# Fitting an antibody to a YlmC/YmxH family sporulation protein

A surface that mixes oily side chains with both kinds of charge poses a chemical problem: a binder must cover the nonpolar parts without stranding polar groups away from water. The site on this YlmC/YmxH family sporulation protein from Eubacteriales is such a surface, with arginines and aspartates scattered among hydrophobic residues on its strands and loops.

Target: MNISMEQLRYKEVVSLADGTRFGYVGDLEVDTDLGQVTALIIPGRPRLLGLLGREPDRTIPWSAVRRFGEDIVLADLPGQRGD

Starting antibody Fv: VH: DVQLQESGPSLVKPSQTLSLTCSVTGDSRRAVMHSWIRKFPGNRLEYMGYVTSFGLTDYNPSLKSRISITRDTSKNQYYLDLNSVTTEDTATYYCANGAFKYWGQGTLVTVSA VL: DIVLTQSPATLSVTPGNSVSLSCRASQSVDIFLHWYQQKSHESPRLLIKYASTRESGIPSRFRGRGRGTRFRLSINSVETEDFGMYFCQQSKGEPFTFGGGTKLEIK

The predicted pose of the binder on its target:
Amino acid sequence: MNISMEQLRYKEVVSLADGTRFGYVGDLEVDTDLGQVTALIIPGRPRLLGLLGREPDRTIPWSAVRRFGEDIVLADLPGQRGD
Amino acid sequence: DVQLQESGPSLVKPSQTLSLTCSVTGDSRRAVMHSWIRKFPGNRLEYMGYVTSFGLTDYNPSLKSRISITRDTSKNQYYLDLNSVTTEDTATYYCANGAFKYWGQGTLVTVSA
Amino acid sequence: DIVLTQSPATLSVTPGNSVSLSCRASQSVDIFLHWYQQKSHESPRLLIKYASTRESGIPSRFRGRGRGTRFRLSINSVETEDFGMYFCQQSKGEPFTFGGGTKLEIK
Repeated sequence: MNISMEQLRYKEVVSLADGTRFGYVGDLEVDTDLGQVTALIIPGRPRLLGLLGREPDRTIPWSAVRRFGEDIVLADLPGQRGD
Repeated sequence: DVQLQESGPSLVKPSQTLSLTCSVTGDSRRAVMHSWIRKFPGNRLEYMGYVTSFGLTDYNPSLKSRISITRDTSKNQYYLDLNSVTTEDTATYYCANGAFKYWGQGTLVTVSA
Repeated sequence: DIVLTQSPATLSVTPGNSVSLSCRASQSVDIFLHWYQQKSHESPRLLIKYASTRESGIPSRFRGRGRGTRFRLSINSVETEDFGMYFCQQSKGEPFTFGGGTKLEIK
């Protein structure tokens, strides 16, 4: 199944492991030699309404992506473990 | 912590549907994946499938024509239905949660005429 | 399906000695390999997740390592409560699969 970047931007990434909500997909990382998506990028949140810049982007490796739903992407990540 | 408990019949006749309930108590707000696993005589574990808090399901292809996993969020329960059982479905059935971190105690289901 | 082959099938050890259990995958599972202990009449207990991360409350004598197709679970200075079955499980490919288990028993 093919999915557009516009469709992806409406989806929130959630951990299958612990329910951590990583945020919405904002961008993709692509290996141009292989023509393959390697990660979903979740933009960092603004700090103090952007006055202190932004948190770092979060990279969700493609190898951890498991399911796509209408409003969600499920990923098997140890991401926010221990938080 | 999260506590899970399986309930349902311990004896089912061949060709019938095996129906089990998993009841979840404790702090389950972070649980997303609600799974069933079974252990056959001889210590072989088999993943059966899951349903998520978002309604997505995954079923082991070996069971796909016979299995249904559903949930009732208002009761904090999820369910296993396995159709057309045979004696080969005799096993201890576990529900599991939190990417198989939390397990119920297991319930032995025997399929026998 | 991704087949997980555990060896040895049975491992006899005197308490106090150290052991290493093997799990081999039929294709790469990256780090998506997890280890469980199951004692008689108990439910499985998650020990190690993502190849090497100990679950909360698991003694430090349990250590996992590996990536790709070859994984090991080490138990330093085996204690009497450690005897039982050990299973590996992969979550990289669907369906999730378990290994056939290694029985750790007293020598």

All structures and binding effects described here were inferred by computation, not observed in experiments. Residues are numbered sequentially along each chain, without an antibody numbering scheme. Each variant was built on the best design so far and compared with it.

## 1. Heavy-chain Y50A

Heavy-chain Y50, in CDR-H2, only grazed target L16 and R67. Relative to the starting design, Y50A was predicted to bind far worse and was dropped. No reliable bound structure emerged. Such faint contacts hardly explain the loss, so the ring may have supported the surrounding binding surface.

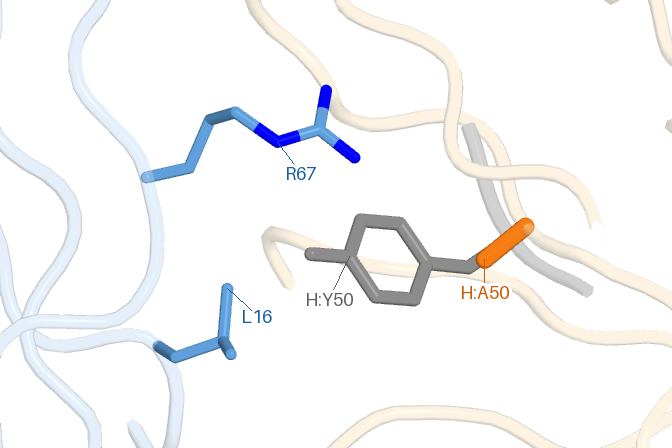
Heavy-chain Y50A, with the old side chain in gray, the new one in orange and target L16 and R67 in blue. Only one of the repeated predictions is pictured each time, with dashes for its possible hydrogen bonds; only those that persist from model to model count as bonds in the text.

## 2. Heavy-chain L56I + light-chain F32Y

Heavy-chain L56 lay against target G69 and L74, while light-chain F32, in CDR-L1, rested on target S63, A64 and D76. After these swaps, the binder showed a predicted gain in affinity, and both were carried forward.

The isoleucine contacted target R67 and L74. The tyrosine lay against target D76 and P78 and hydrogen-bonded to the D76 backbone. Light-chain I31 also reached P78, though light-chain S91 lost its hydrogen bond to D76. The added hydroxyl plausibly helped, but neither swap was tested alone.

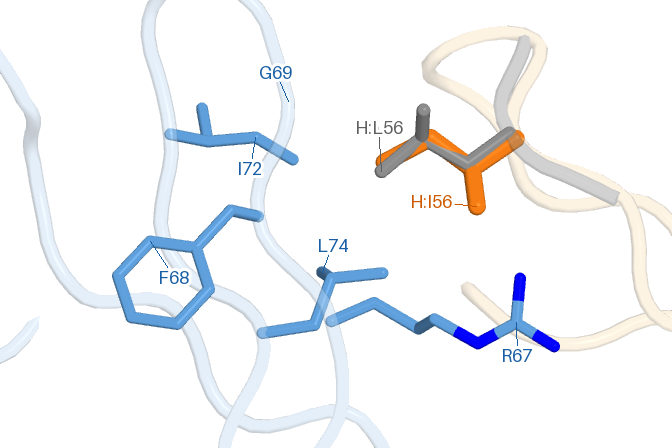
Heavy-chain L56I beside target R67, G69 and L74.

## 3. Heavy-chain D58A + light-chain Y50R

Heavy-chain D58 formed a salt bridge with target R67. Light-chain Y50, in CDR-L2, hydrogen-bonded to target D76 and leaned on D76 and P78. The pair rendered the binder far less potent in the prediction and was discarded.

Alanine scarcely reached R67. Arginine kept P78 and bonded to the target's D83 backbone, but gave up D76, while light-chain I31 and Y32 slipped off P78. New contacts from heavy-chain R30, including a salt bridge to D83, apparently could not compensate. Either swap could have been responsible.

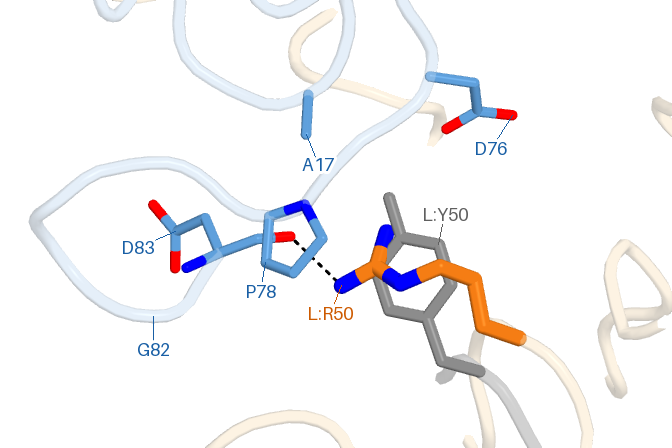
Light-chain Y50R near target D76, P78 and D83.

## 4. Light-chain K92R

Light-chain K92, in CDR-L3, brushed target S63 and R66. Relative to the best design so far, K92R was expected to bind about the same and was not kept. Arginine settled against S63 but put its positive charge near R66, so repulsion may have offset the extra contact.

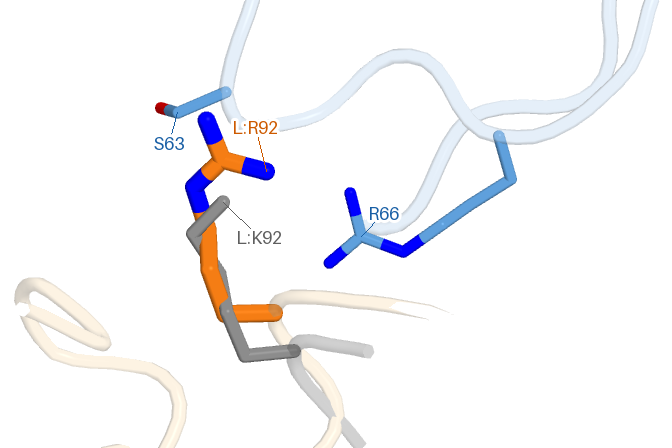
Light-chain K92R beside target S63 and R66.

## 5. Heavy-chain R30Y + V32Y

In CDR-H1, R30 made a backbone-to-backbone hydrogen bond with target G19 and sat near the like-charged target R81, while V32 rested on target L16. After both swaps, the binder showed a computed loss in affinity, and the variant was set aside.

Heavy-chain Y30 hardly met target D18. Heavy-chain Y32 covered target L16, D18 and G19 and hydrogen-bonded to the backbone from L16 to D18. Elsewhere, light-chain Y50 gained target A17 and light-chain Y32 lost target P78. The extra bulk may have shifted the fit, though the swaps cannot be judged separately.

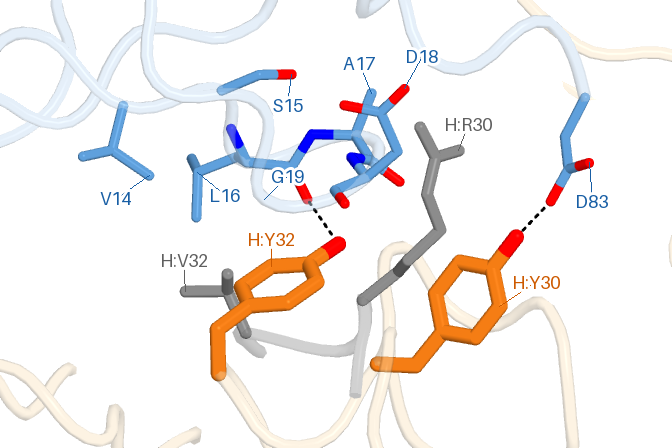
Heavy-chain V32Y and R30Y along target L16, A17, D18 and G19.

## 6. Heavy-chain Y50L + light-chain Y50R

The heavy-chain tyrosine lightly touched target L16 and R67, and the light-chain tyrosine engaged target D76 and P78. Replacing both made the binder far less potent by prediction, so neither swap was retained. The complex could not be modelled with confidence. Losing the light-chain bond to D76 may have contributed, but heavy-chain position 50 had already proved sensitive alone.

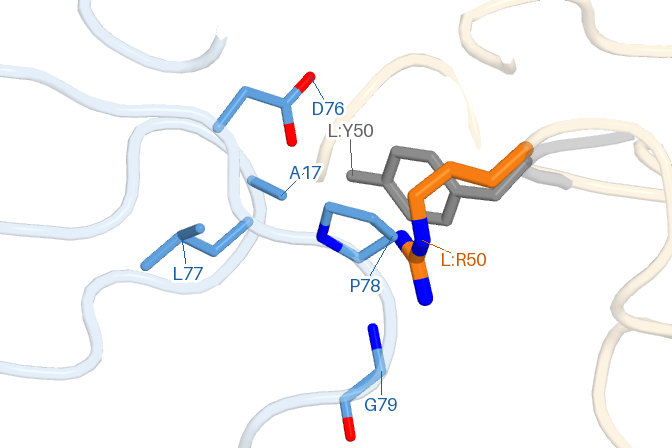
Light-chain Y50R laid onto the earlier design's pose, near target D76 and P78.

## 7. Heavy-chain V32A + F54Y + light-chain Y32L + E94Q

Heavy-chain V32 touched target L16, and heavy-chain F54 covered target V14, I72 and L74. Light-chain Y32 held target D76 and P78, and light-chain E94 formed a salt bridge with target R67. Against the best design so far, this variant was predicted to bind far worse and was dropped.

It had no dependable pose. Removing a hydrogen-bonding ring, a negative charge and some hydrophobic bulk at once offered several possible causes.

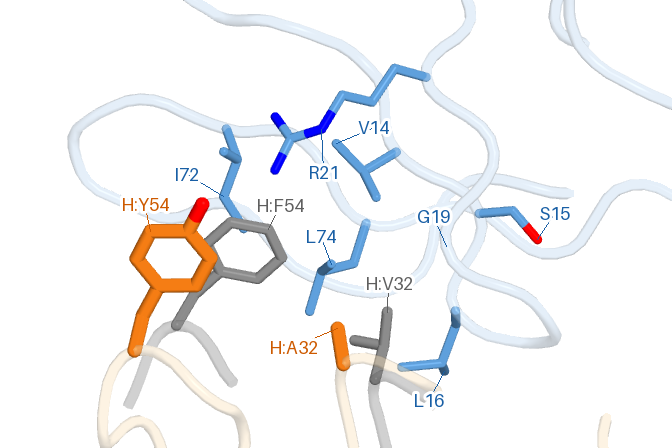
Heavy-chain F54Y and V32A laid onto the earlier design's pose, near target V14, L16, I72 and L74.

## 8. Heavy-chain G98F

Heavy-chain G98, in CDR-H3, made only glancing contact with target A17. After G98F, the binder showed a modelled gain in affinity and became the best design so far. The ring lay against target D18, while heavy-chain R30 lost its backbone bond to target G19. Phenylalanine probably covered loop surface that glycine, having no side chain, left open.

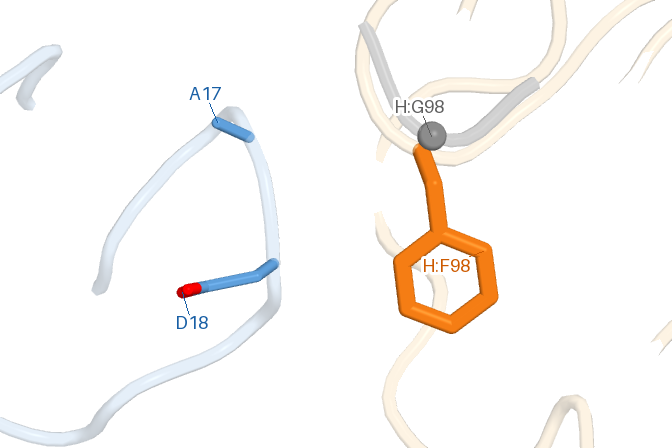
Heavy-chain G98F beside target A17 and D18.

## 9. Light-chain K92R

On the updated design, light-chain K92 still just skimmed target S63 and R66. K92R left the binder neither more nor less potent in the prediction and was again passed over. As before, arginine gained contact with S63 while remaining close to the positive R66, suggesting the same trade.

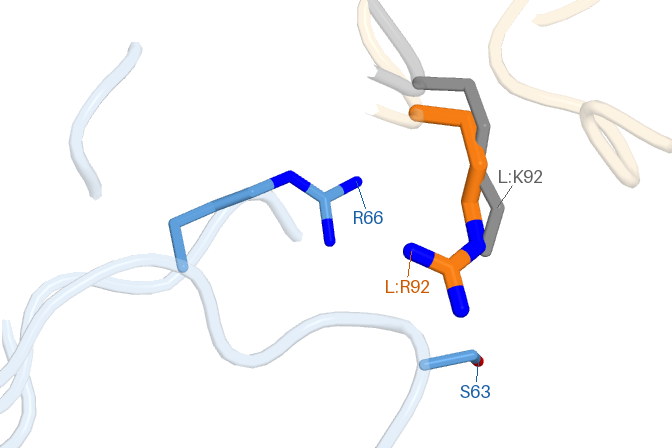
Light-chain K92R near target S63 and R66.

## 10. Heavy-chain I56L + F98I

Heavy-chain I56 rested on target R67 and L74, and heavy-chain F98 on target D18. Relative to the best design so far, the pair was expected to bind far worse and was not adopted.

Leucine exchanged R67 for target G69, and isoleucine at 98 only grazed target A17. Heavy-chain R30 regained its bond to target G19. The contacts gained earlier at both positions had thus gone, which probably explains the loss without showing which mattered more.

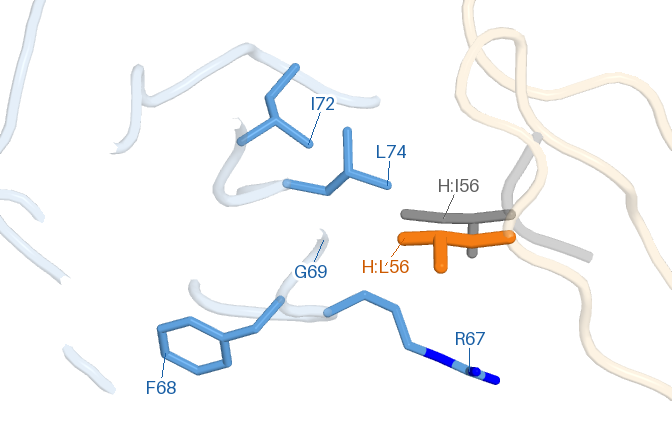
Heavy-chain I56L beside target R67, G69 and L74.

## 11. Light-chain T53E

Light-chain T53, in CDR-L2, had no consistent contact with the target. After T53E, predicted affinity was about level with the best design so far, and threonine stayed. Glutamate brushed target P78 and G79, and light-chain Y50 picked up target L77. The new charge found no partner, which may be why little changed.

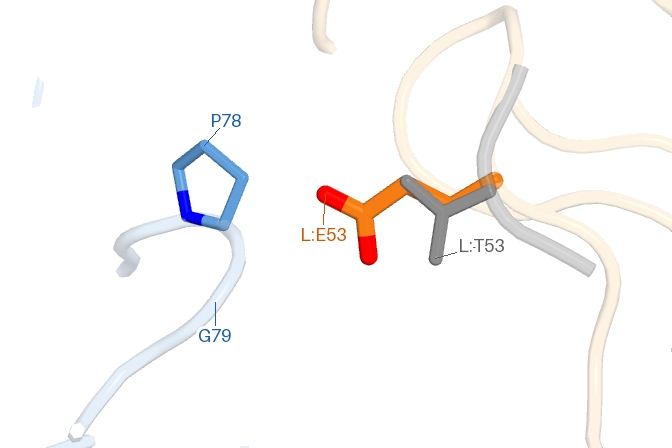
Light-chain T53E near target P78 and G79.

## 12. Heavy-chain Y50L

Heavy-chain Y50 now only skimmed target R67. Y50L rendered the binder far less potent in the model and was discarded.

Leucine made no lasting target contact. Heavy-chain T57 lost a backbone hydrogen bond to R67, and light-chain I31 lost target P78, although contacts appeared elsewhere with target G19, R66 and L77. Together with the alanine result, this suggested that tyrosine organizes the interface near R67 in a way these aliphatic side chains cannot.

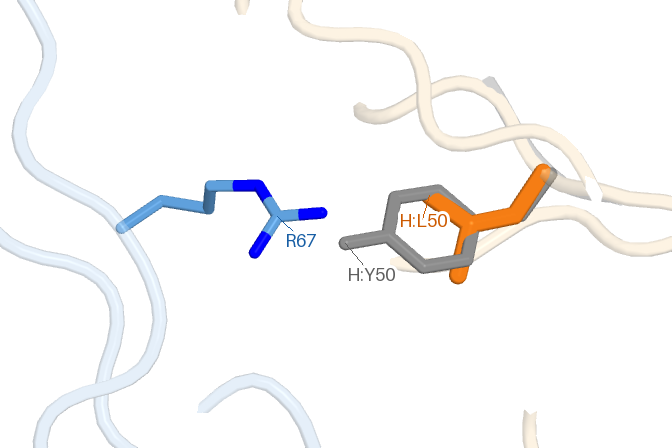
Heavy-chain Y50L near target R67.

## 13. Heavy-chain V32L + light-chain Y50N

Heavy-chain V32 sat against target L16, while light-chain Y50 lay on target D76 and P78 and hydrogen-bonded to D76. Compared with the best design so far, this variant was predicted to bind far worse and was dropped. No convincing pose was found. Leucine may have crowded L16, or the short asparagine may have failed to span D76 and P78.

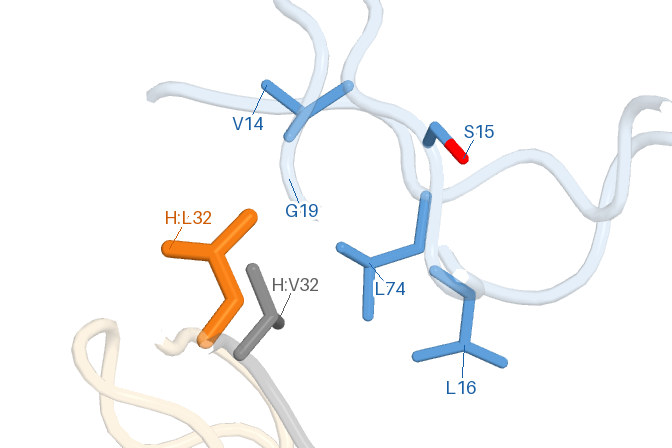
Heavy-chain V32L near target V14, L16 and G19.

## 14. Light-chain Y32A

Light-chain Y32 contacted target R66, D76 and P78 and hydrogen-bonded to the D76 backbone. After Y32A, the binder showed a large computed loss in affinity, so tyrosine was retained. The variant could not be placed reliably on the target. This lone swap pointed to the side chain as an anchor, though it did not separate the ring's contribution from the hydroxyl's.

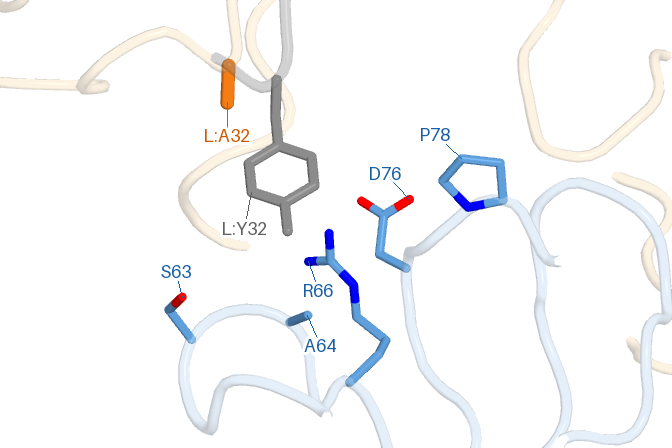
Light-chain Y32A near target R66, D76 and P78.

## 15. Heavy-chain F54Y + G55R + light-chain I31V + G93D

Heavy-chain F54 covered target V14, I72 and L74, and light-chain I31 touched target P78. Neither glycine had a steady target contact. Together the swaps made the binder more potent by prediction, and all four were carried forward.

Tyrosine and valine kept their predecessors' partners, while arginine and aspartate made no persistent contact with the target. Heavy-chain I56 gained target G69. These contacts do little to explain the improvement. Replacing glycines may have stiffened the loops, but no single swap can be credited.

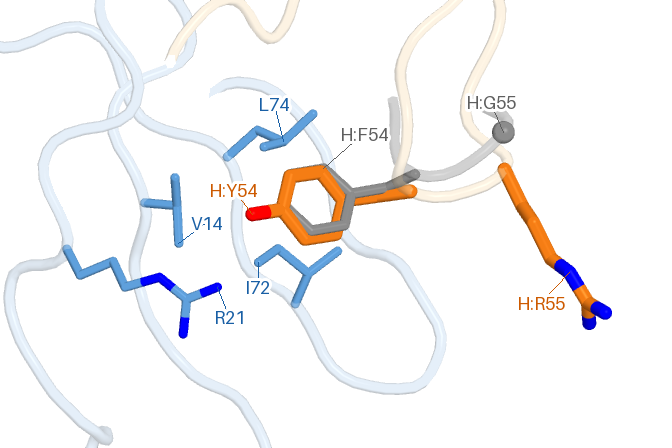
Heavy-chain F54Y and G55R near target V14, R21, I72 and L74.

## 16. Heavy-chain V32P

Heavy-chain V32 still rested on target L16. Relative to the best design so far, V32P was expected to bind worse and was not kept. Proline touched target L16, D18 and G19, so broader contact again brought no benefit. Every variant replacing this valine had fared worse, suggesting that its size and shape suited the spot, although only proline was tested alone.

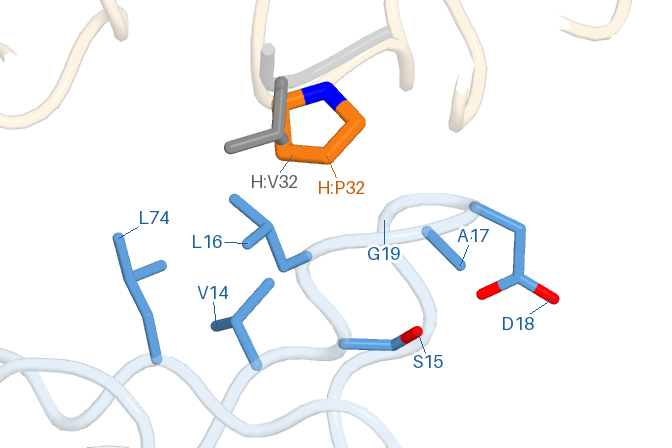
Heavy-chain V32P beside target L16, D18 and G19.

## 17. Light-chain S91I

Light-chain S91, in CDR-L3, hydrogen-bonded to target R66 through a backbone interaction. After S91I, the binder showed a large predicted loss in affinity, and serine stayed. That bond survived, and light-chain K92 added another to R66, so the contacts do not explain the result. A bulky nonpolar group may fit poorly near the charged target D76.

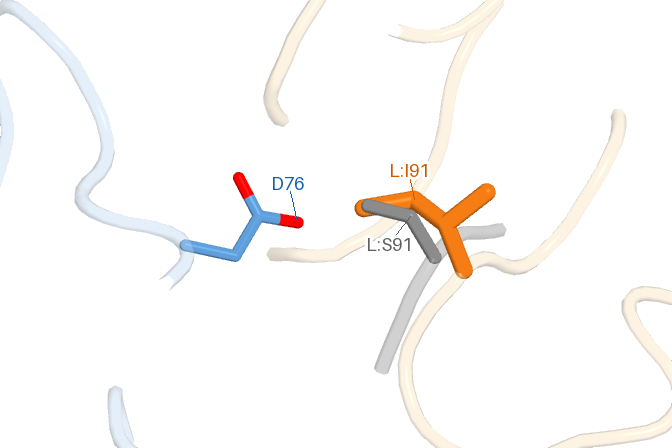
Light-chain S91I near target D76.

## What this target wants from a binder

The best design overall came from variant 15. It carried heavy-chain F54Y + G55R + L56I + G98F and light-chain I31V + F32Y + G93D. It was predicted to bind far better than the start, with moderate confidence in its modelled interface.

Final design: VH: DVQLQESGPSLVKPSQTLSLTCSVTGDSRRAVMHSWIRKFPGNRLEYMGYVTSYRITDYNPSLKSRISITRDTSKNQYYLDLNSVTTEDTATYYCANFAFKYWGQGTLVTVSA VL: DIVLTQSPATLSVTPGNSVSLSCRASQSVDVYLHWYQQKSHESPRLLIKYASTRESGIPSRFRGRGRGTRFRLSINSVETEDFGMYFCQQSKDEPFTFGGGTKLEIK

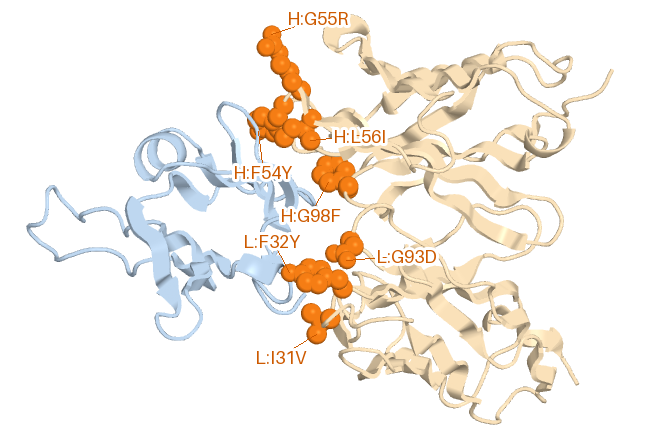
The final complex, with the target in pale blue, the binder in pale orange and side chains that differ from the start as orange spheres.

On the heavy chain, the predictions favor an aromatic ring at 54 over target V14, I72 and L74, with isoleucine at 56 reaching R67, G69 and L74. Along target L16 to D18, they favor compact valine at 32 and phenylalanine at 98, accompanied by M33 and A99. They also favor tyrosine at 50, which hydrogen-bonded to target R67 in the final model.

On the light chain, they favor tyrosines at 32 and 50, whose rings can cover target P78 while their hydroxyls offer hydrogen bonds around D76. Small, polar serine suits position 91. The final design also kept the salt bridge from light-chain E94 to target R67, though its value was never isolated. The swaps tried at light-chain 53 and 92 made little difference.

The predictions argue against stripping the ring from heavy-chain 50 or light-chain 32, reshaping heavy-chain 32, or putting hydrophobic bulk at light-chain 91. They also caution against judging a position by its contacts alone, since a side chain that hardly meets the target may still hold the interface together.